User: The target is a bacterial histidine triad (HIT) family protein.

Target sequence: METIFGKIARGEIAVSLVYEDELCVAFPDNAPIAPVHILVIPRHPFEDAYDADQETLGHLMQVAAKLGAQNCPDGFRLVINTGAEGGQSVQHLHVHVLGGRDMKWPPG

Starting minibinder: SREAFEAGANAFLINLYRELDRGEITPAEARELALRIARDYARSPSQFRELMAGFANVIEVFERDQQ

Predicted complex (target, then binder):
């Protein structure tokens, strides 16, 4: 199933990217919940973290952590929502980079 | 700032696509809404042109996907 994230990752919908390489792209979330809210998505349309291989997951997390450190020097949170109860609304794997405020506990 | 403009522009583009995809607006309504958003949000002629180009791209992608 083709999603809007798939279209963005292939460049069909031209959004401004804050990062890109051969494996992934990153851009601001359209409904941010924190002052810094960036999505990192693979170009390959893996549905979720169960669907993706170790190399892809590792790369996404490294990119997400780098963006987090660059934008939130005092700390950030990385989140992958999986499944309906995990809050996944788009069926294209995406890592949330959240920061720019106190990231509270508990998560939900 | 340039970063704030880009984040807002991305949000408008993604949300416009979602409204089209959900059948909440037609392509004609989307073109009309796009013009109104671009007029309200852009702070310069270049920002206006960027928004209109992005909205046109979104609508064309949606229309193509209906085939």
């Amino acid at each position: 199933m083709e999603t809007i994230f798939g279209k963005i990752a292939r460049g069909e919908i031209a959004v401004s990217l804050v990062y890109e390489d051969e494996l992934c792209v990153a851009f601001p979330d359209n409904a941010p919940i924190a002052p810094v809210h960036i999505l990192v998505i693979p170009r390959h349309p893996f549905e979720d973290a169960y669907d993706a291989d170790q190399e892809t997951l590792g790369h996404l997390m490294q990119v997400a952590a780098k963006l987090g450190a660059q934008n939130c020097p005092d700390g950030f949170r990385l989140v992958i929502n999986t499944g309906a109860e995990g809050g996944q609304s788009v069926q294209h794997l995406h890592v949330h980079v959240l920061g720019g405020r106190d990231m509270k506990w508990p998560p939900g | 700032s340039r970063e704030a403009f880009e984040a807002g522009a991305n949000a408008f583009l993604i949300n416009l696509y979602r409204e089209l995809d959900r059948g909440e607006i037609t392509p004609a309504e989307a073109r009309e809404l796009a013009l109104r958003i671009a007029r309200d949000y852009a702070r310069s002629p270049s920002q206006f042109r960027e928004l209109m180009a992005g909205f046109a791209n979104v609508i064309e992608v949606f229309e193509r996907d209906q085939q």

Model: The structures and binding effects described here, however plausible, are computed predictions rather than measurements.

User: What does the binder replacement p.Asn10Ser do?

Model: It is predicted to be harmful. Asn10, on the binder's first helix, rests against target Val15 and Ser16 and hydrogen-bonds to the Ser16 backbone. The serine design cannot be placed reliably, perhaps because its shorter side chain misses that backbone. The starting design remains the template, the best so far and the basis for further replacements.

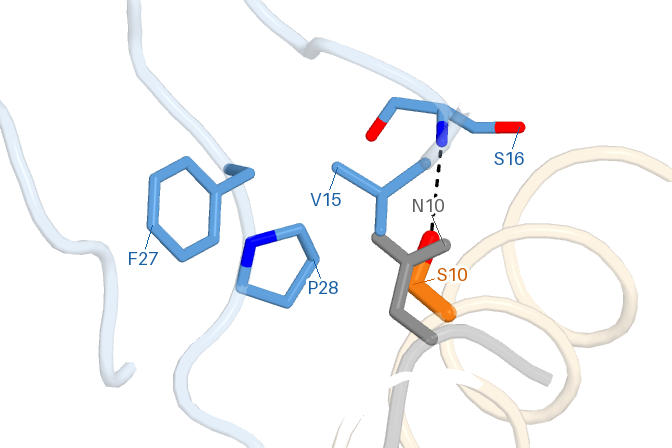
The p.Asn10Ser site, with the old side chain gray, the new one orange, and target Val15, Ser16, Phe27 and Pro28 blue. These views use one predicted model apiece and draw its polar contacts as dashes; the discussion ignores those that don't recur across predictions.

User: What about p.Glu6Lys/p.Tyr17Leu/p.Val61Ala?

Model: Predicted binding is much weaker, with no dependable binding arrangement. In the template, Glu6 touches target Ser16, Tyr17 covers target Ile4, Lys7 and Ile13, and Val61, on the third helix, also meets the latter two. Shrinking both Tyr17 and Val61 may uncover that patch, though the charge reversal could contribute too.

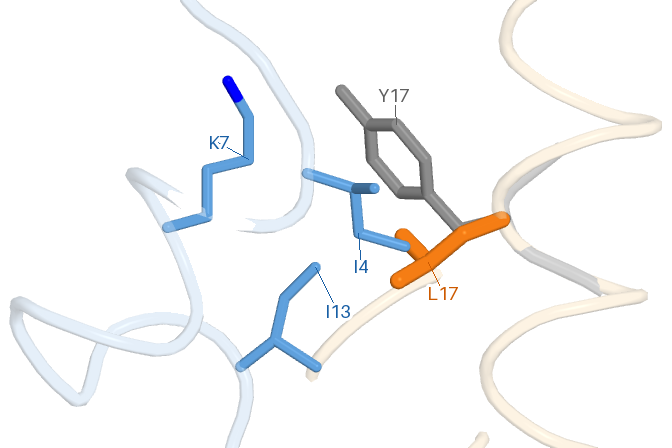
Here p.Tyr17Leu is laid onto the template's pose beside target Ile4, Lys7 and Ile13.

User: And p.Asn10Gln?

Model: This design ranks worse, and its placement is uncertain. Glutamine keeps the amide but adds a carbon, so the hydrogen bond to target Ser16 may depend on asparagine's exact reach.

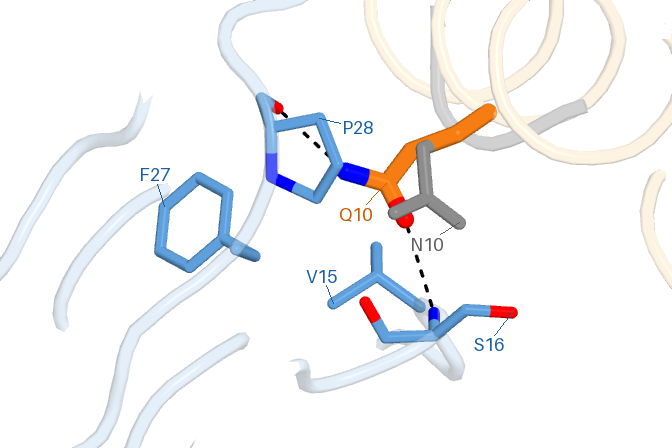
The p.Asn10Gln site appears with target Val15, Ser16, Phe27 and Pro28.

User: How does p.Asn15Arg/p.Tyr17Asn/p.Arg18Glu fare?

Model: It is predicted to bind far worse. The template's Asn15 hydrogen-bonds to target Asn30, while its Arg18 only grazes target Phe5, Asn30 and Val90. Losing that bond or the broad Tyr17 ring could be costly, but no reliable complex emerges and the effects cannot be separated.

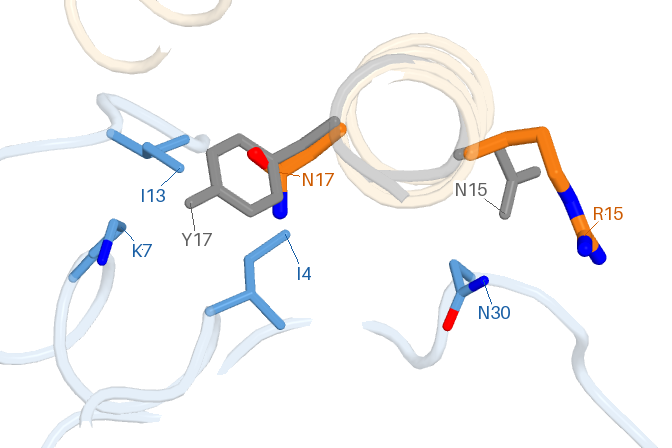
Overlaid on the template's pose, p.Tyr17Asn and p.Asn15Arg appear with target Ile4, Lys7, Ile13 and Asn30.

User: What happens with p.Asp65Gln?

Model: Predicted binding is weaker. Asp65, on the binder's third helix, forms a salt bridge with target Lys7. The new contacts are uncertain, but neutral glutamine cannot supply that charge pairing, which probably explains the loss.

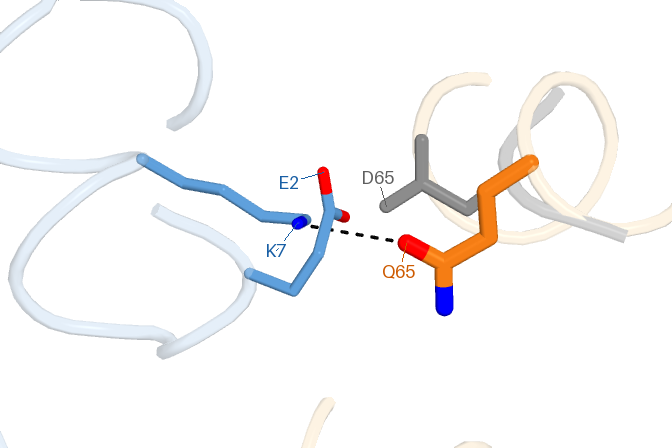
Target Glu2 and Lys7 are shown beside p.Asp65Gln.

User: And p.Ala9Arg?

Model: This is predicted to be helpful, and the design becomes the template. Ala9, on the binder's first helix, has no steady target contact, whereas arginine hydrogen-bonds to the backbone of target Ala14. Its length seems to bring a hydrogen-bond donor within reach of that loop.

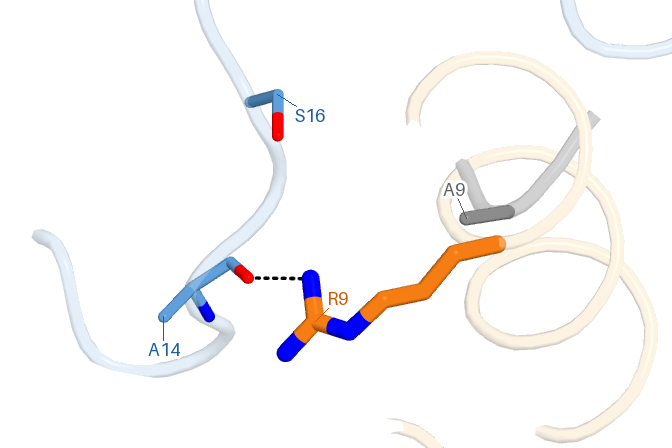
The p.Ala9Arg site appears with target Ala14 and Ser16.

User: What does p.Leu13His do?

Model: It ranks far worse than the new template and has no trustworthy placement. Binder Leu13 only brushes target Ala14 and Val15, so its contacts hardly explain so large a loss. Polar histidine may fit poorly among the binder's own helices.

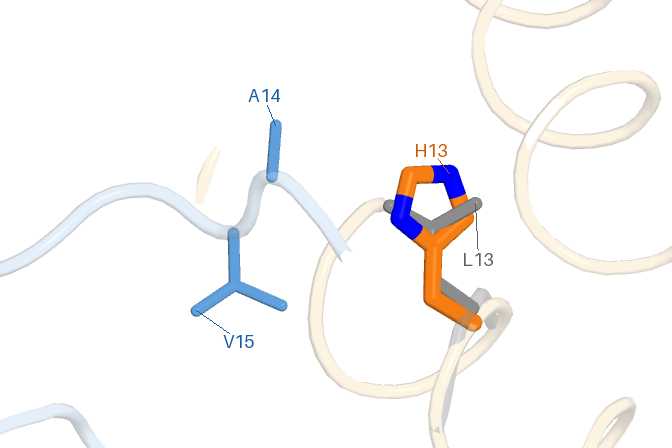
Here p.Leu13His is superimposed on the template's pose near target Ala14 and Val15.

User: How about p.Glu6Ser/p.Leu13Val/p.Val61Arg?

Model: The combination is predicted to be very harmful. It shortens the side chains facing target Ala14, Val15 and Ser16, and puts a long, positive one where binder Val61 meets target Lys7. Repulsion or crowding is plausible, but the geometry is unresolved and no single replacement can be blamed.

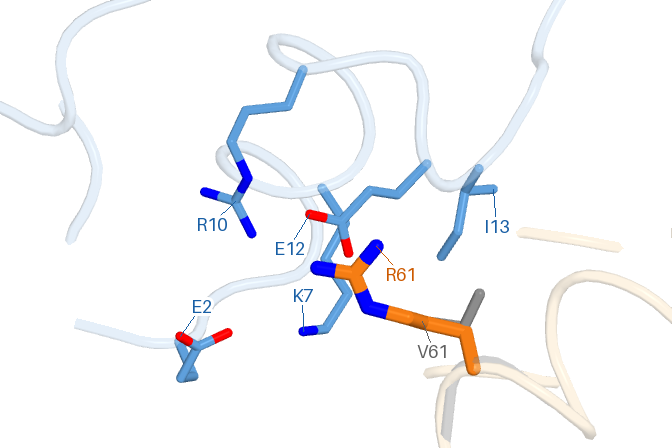
Laid onto the template's pose, p.Val61Arg appears with target Glu2, Lys7, Arg10, Glu12 and Ile13.

User: And p.Asp65Leu?

Model: Predicted binding is much weaker, without a well-defined complex. Leucine branches like aspartate but is nonpolar, suggesting that similar shape cannot replace the salt bridge to target Lys7.

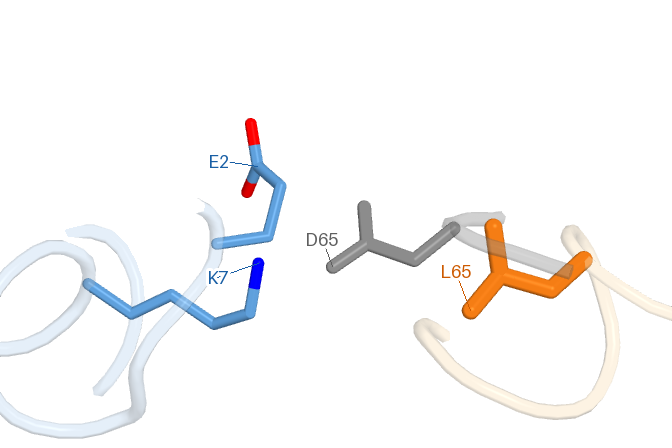
Here p.Asp65Leu is overlaid on the template's pose beside target Glu2 and Lys7.

User: What comes of p.Arg9Ile/p.Ile14Asn/p.Tyr17Leu?

Model: This design is predicted to bind far worse and cannot be positioned with confidence. Binder Ile14 nestles among target Ile4, Ile8, Phe27 and Asn30, a largely hydrophobic site that probably suits asparagine poorly. The binder also loses Arg9's hydrogen-bonding group and Tyr17's ring, so the cause may be shared.

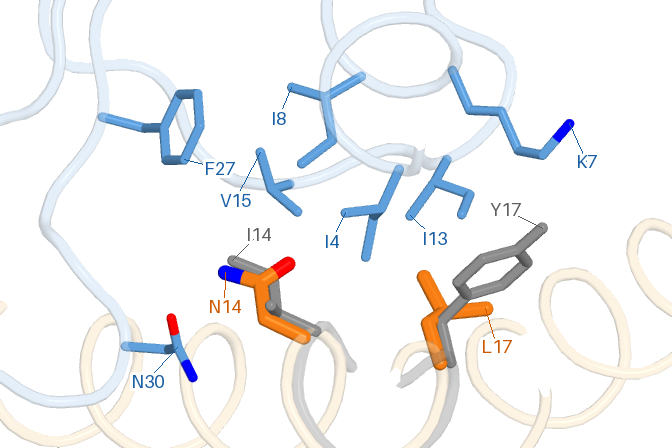
On the template's pose, p.Ile14Asn and p.Tyr17Leu appear with target residues including Ile4, Lys7, Ile8, Ile13 and Phe27.

User: What about p.Asp65Ser?

Model: It ranks far worse, with an uncertain binding mode. Serine is polar but short and uncharged. Together with the glutamine and leucine designs, it points to negative charge as what matters opposite target Lys7.

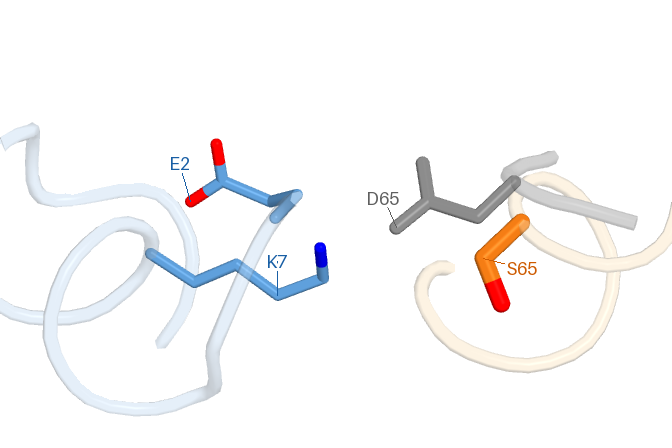
The p.Asp65Ser site is shown with target Glu2 and Lys7.

User: And p.Arg18Phe?

Model: Predicted binding is much stronger. In the current template, Arg18 on the first helix hydrogen-bonds to target Asn30. Phenylalanine instead lies against target Ile4 and Val90, and binder Asn15 gains packing against target Asn30. Covering those nonpolar side chains with a ring apparently outweighs the lost hydrogen bond. The template now carries Arg9 and Phe18.

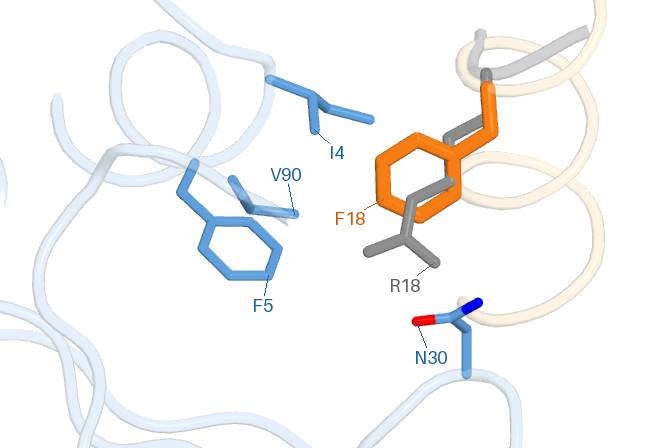
Target Ile4, Phe5, Asn30 and Val90 are drawn around p.Arg18Phe.

User: How does p.Asn10Thr/p.Asn15Ser/p.Asp65Gln compare?

Model: It is predicted to bind far worse. Binder Thr10 keeps the contact with target Val15 and the bond to the Ser16 backbone, but loses packing against Ser16. Binder Ser15 likewise bonds to target Asn30 without packing against it, and Gln65 touches target Lys7 without a salt bridge. A new hydrogen bond from binder Glu6 to target Ser16 apparently cannot offset the looser fit and missing charge.

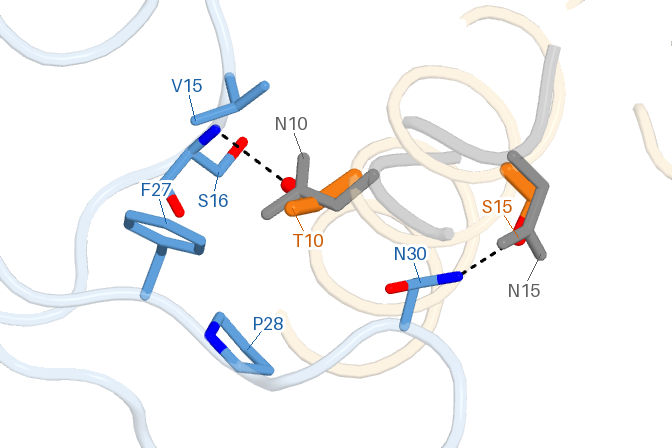
Both p.Asn10Thr and p.Asn15Ser appear with target Val15, Ser16, Phe27, Pro28 and Asn30.

User: What does p.Ile14Trp do?

Model: It is predicted to be very harmful, leaving no dependable complex. Tryptophan is hydrophobic, but probably too bulky for the space isoleucine fills between target Ile4, Ile8, Phe27 and Asn30.

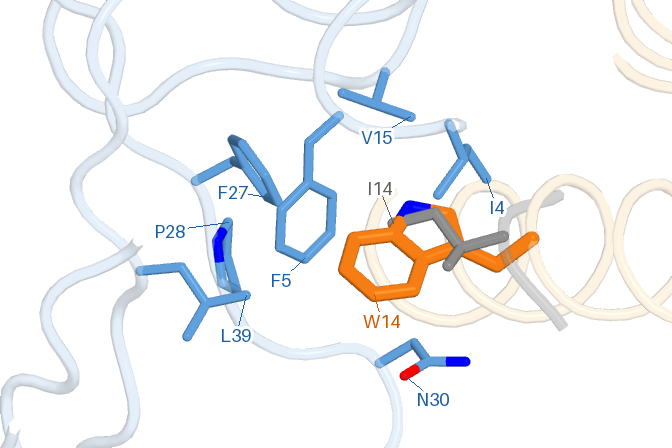
The p.Ile14Trp site is shown with target residues including Ile4, Phe5, Phe27 and Asn30.

User: And p.Pro45Asp?

Model: This is predicted to be harmless, ranking about the same, so the template stays. Neither residue at this third-helix position makes steady contact with the target.

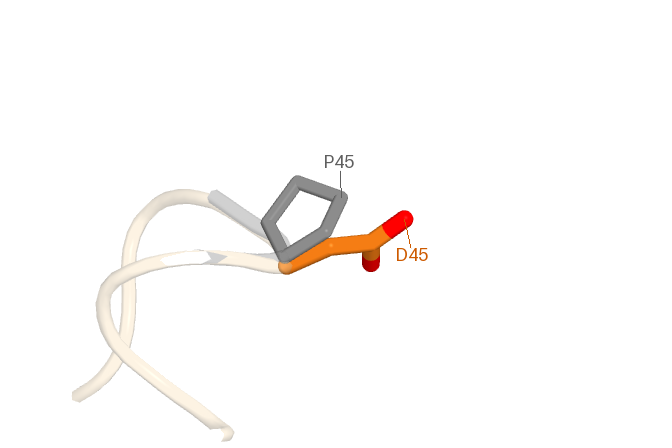
The p.Pro45Asp site has no target residue close enough to draw.

User: What about p.Thr26Asp?

Model: Predicted binding is essentially unchanged, and the replacement is not kept. Neither threonine nor aspartate in this binder loop steadily engages the target, which likely explains the tolerance.

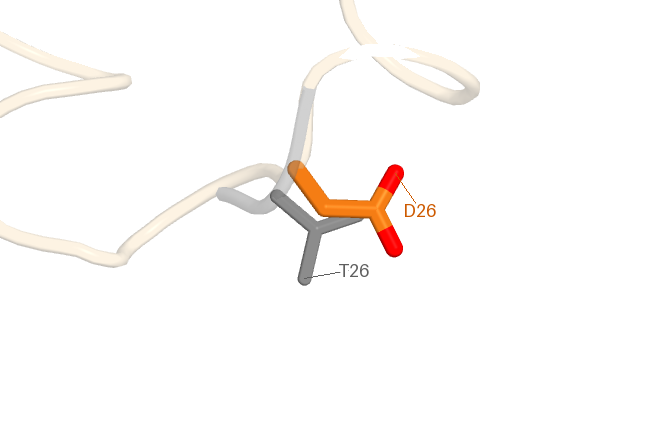
Here p.Thr26Asp is shown, with no target residue within drawing range.

User: How does p.Glu6Gln/p.Asn10His/p.Ile14Tyr fare?

Model: It ranks far worse, and its contacts cannot be assigned reliably. The binder loses a charge beside target Ser16, while rings replace both the amide bonded to that residue and the isoleucine against target Phe27. Crowding would fit the earlier glutamine and tryptophan designs, though no replacement is isolated here.

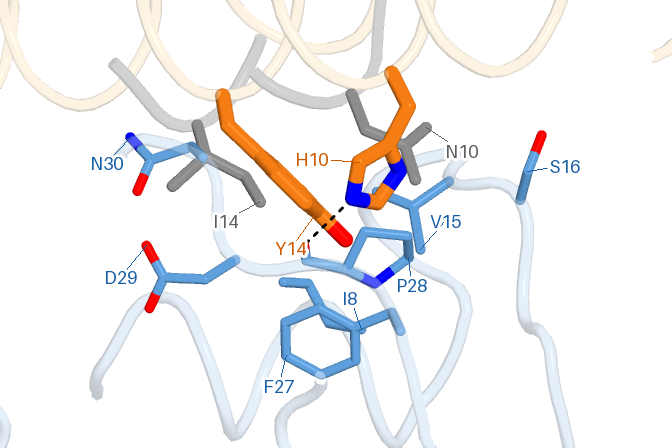
Both p.Ile14Tyr and p.Asn10His appear with target residues including Ile8, Val15, Ser16, Phe27 and Asn30.

User: And p.Phe12His/p.Asp21Glu/p.Phe62Trp?

Model: This design is predicted to bind better and becomes the template. Binder positions 12 and 21, on the first helix, and 62, on the third, have no steady target contact before or after. Elsewhere, binder Arg64 regains the salt bridge to target Glu12 seen in the starting design. The helices may settle differently, but no single replacement can take the credit.

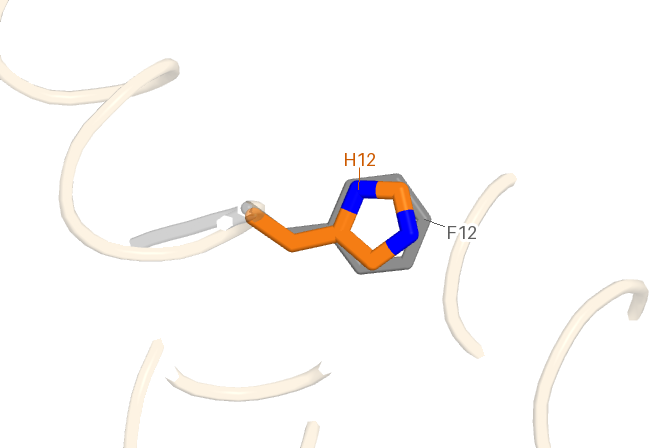
The p.Phe12His site is shown, with no target residue near enough to include.

User: Which design is best overall?

Model: The one carrying p.Ala9Arg/p.Phe12His/p.Arg18Phe/p.Asp21Glu/p.Phe62Trp. It is predicted to bind far better than the starting design, and its interface is modelled with confidence.

Its sequence is: SREAFEAGRNAHLINLYFELERGEITPAEARELALRIARDYARSPSQFRELMAGFANVIEVWERDQQ

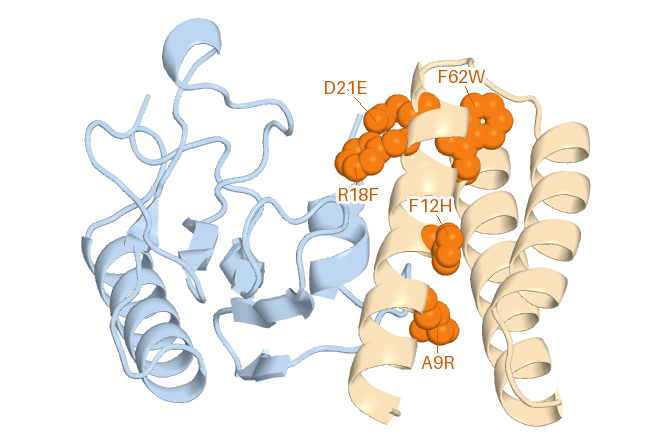
The whole final complex has the target pale blue, the binder pale orange, and side chains that differ from the start as orange spheres.

User: What does this target want from a binder?

Model: The predictions favor a hydrophobic center on the binder's first helix: compact Ile14 against target Ile4, Ile8 and Phe27, and aromatic Phe18 against target Ile4 and Val90. Binder Tyr17 and Val61 cover target Lys7 and Ile13 and seem worth keeping, although they change only in combinations.

Around that center, they favor polar side chains of suitable reach: Asn10 for the target's Ser16 backbone, negative Asp65 for target Lys7, and Arg9, though its bond to target Ala14 is not among the final contacts. Binder Asn15 pairs with target Asn30, and binder Asn57 and Arg64 with target Glu12, but their individual contributions are untested.

They disfavor shortening or lengthening binder Asn10, histidine in place of Leu13, bulky rings at position 14, and removing the charge at 65. Away from the interface, aspartate is tolerated at 26 and 45, and replacements elsewhere may help indirectly.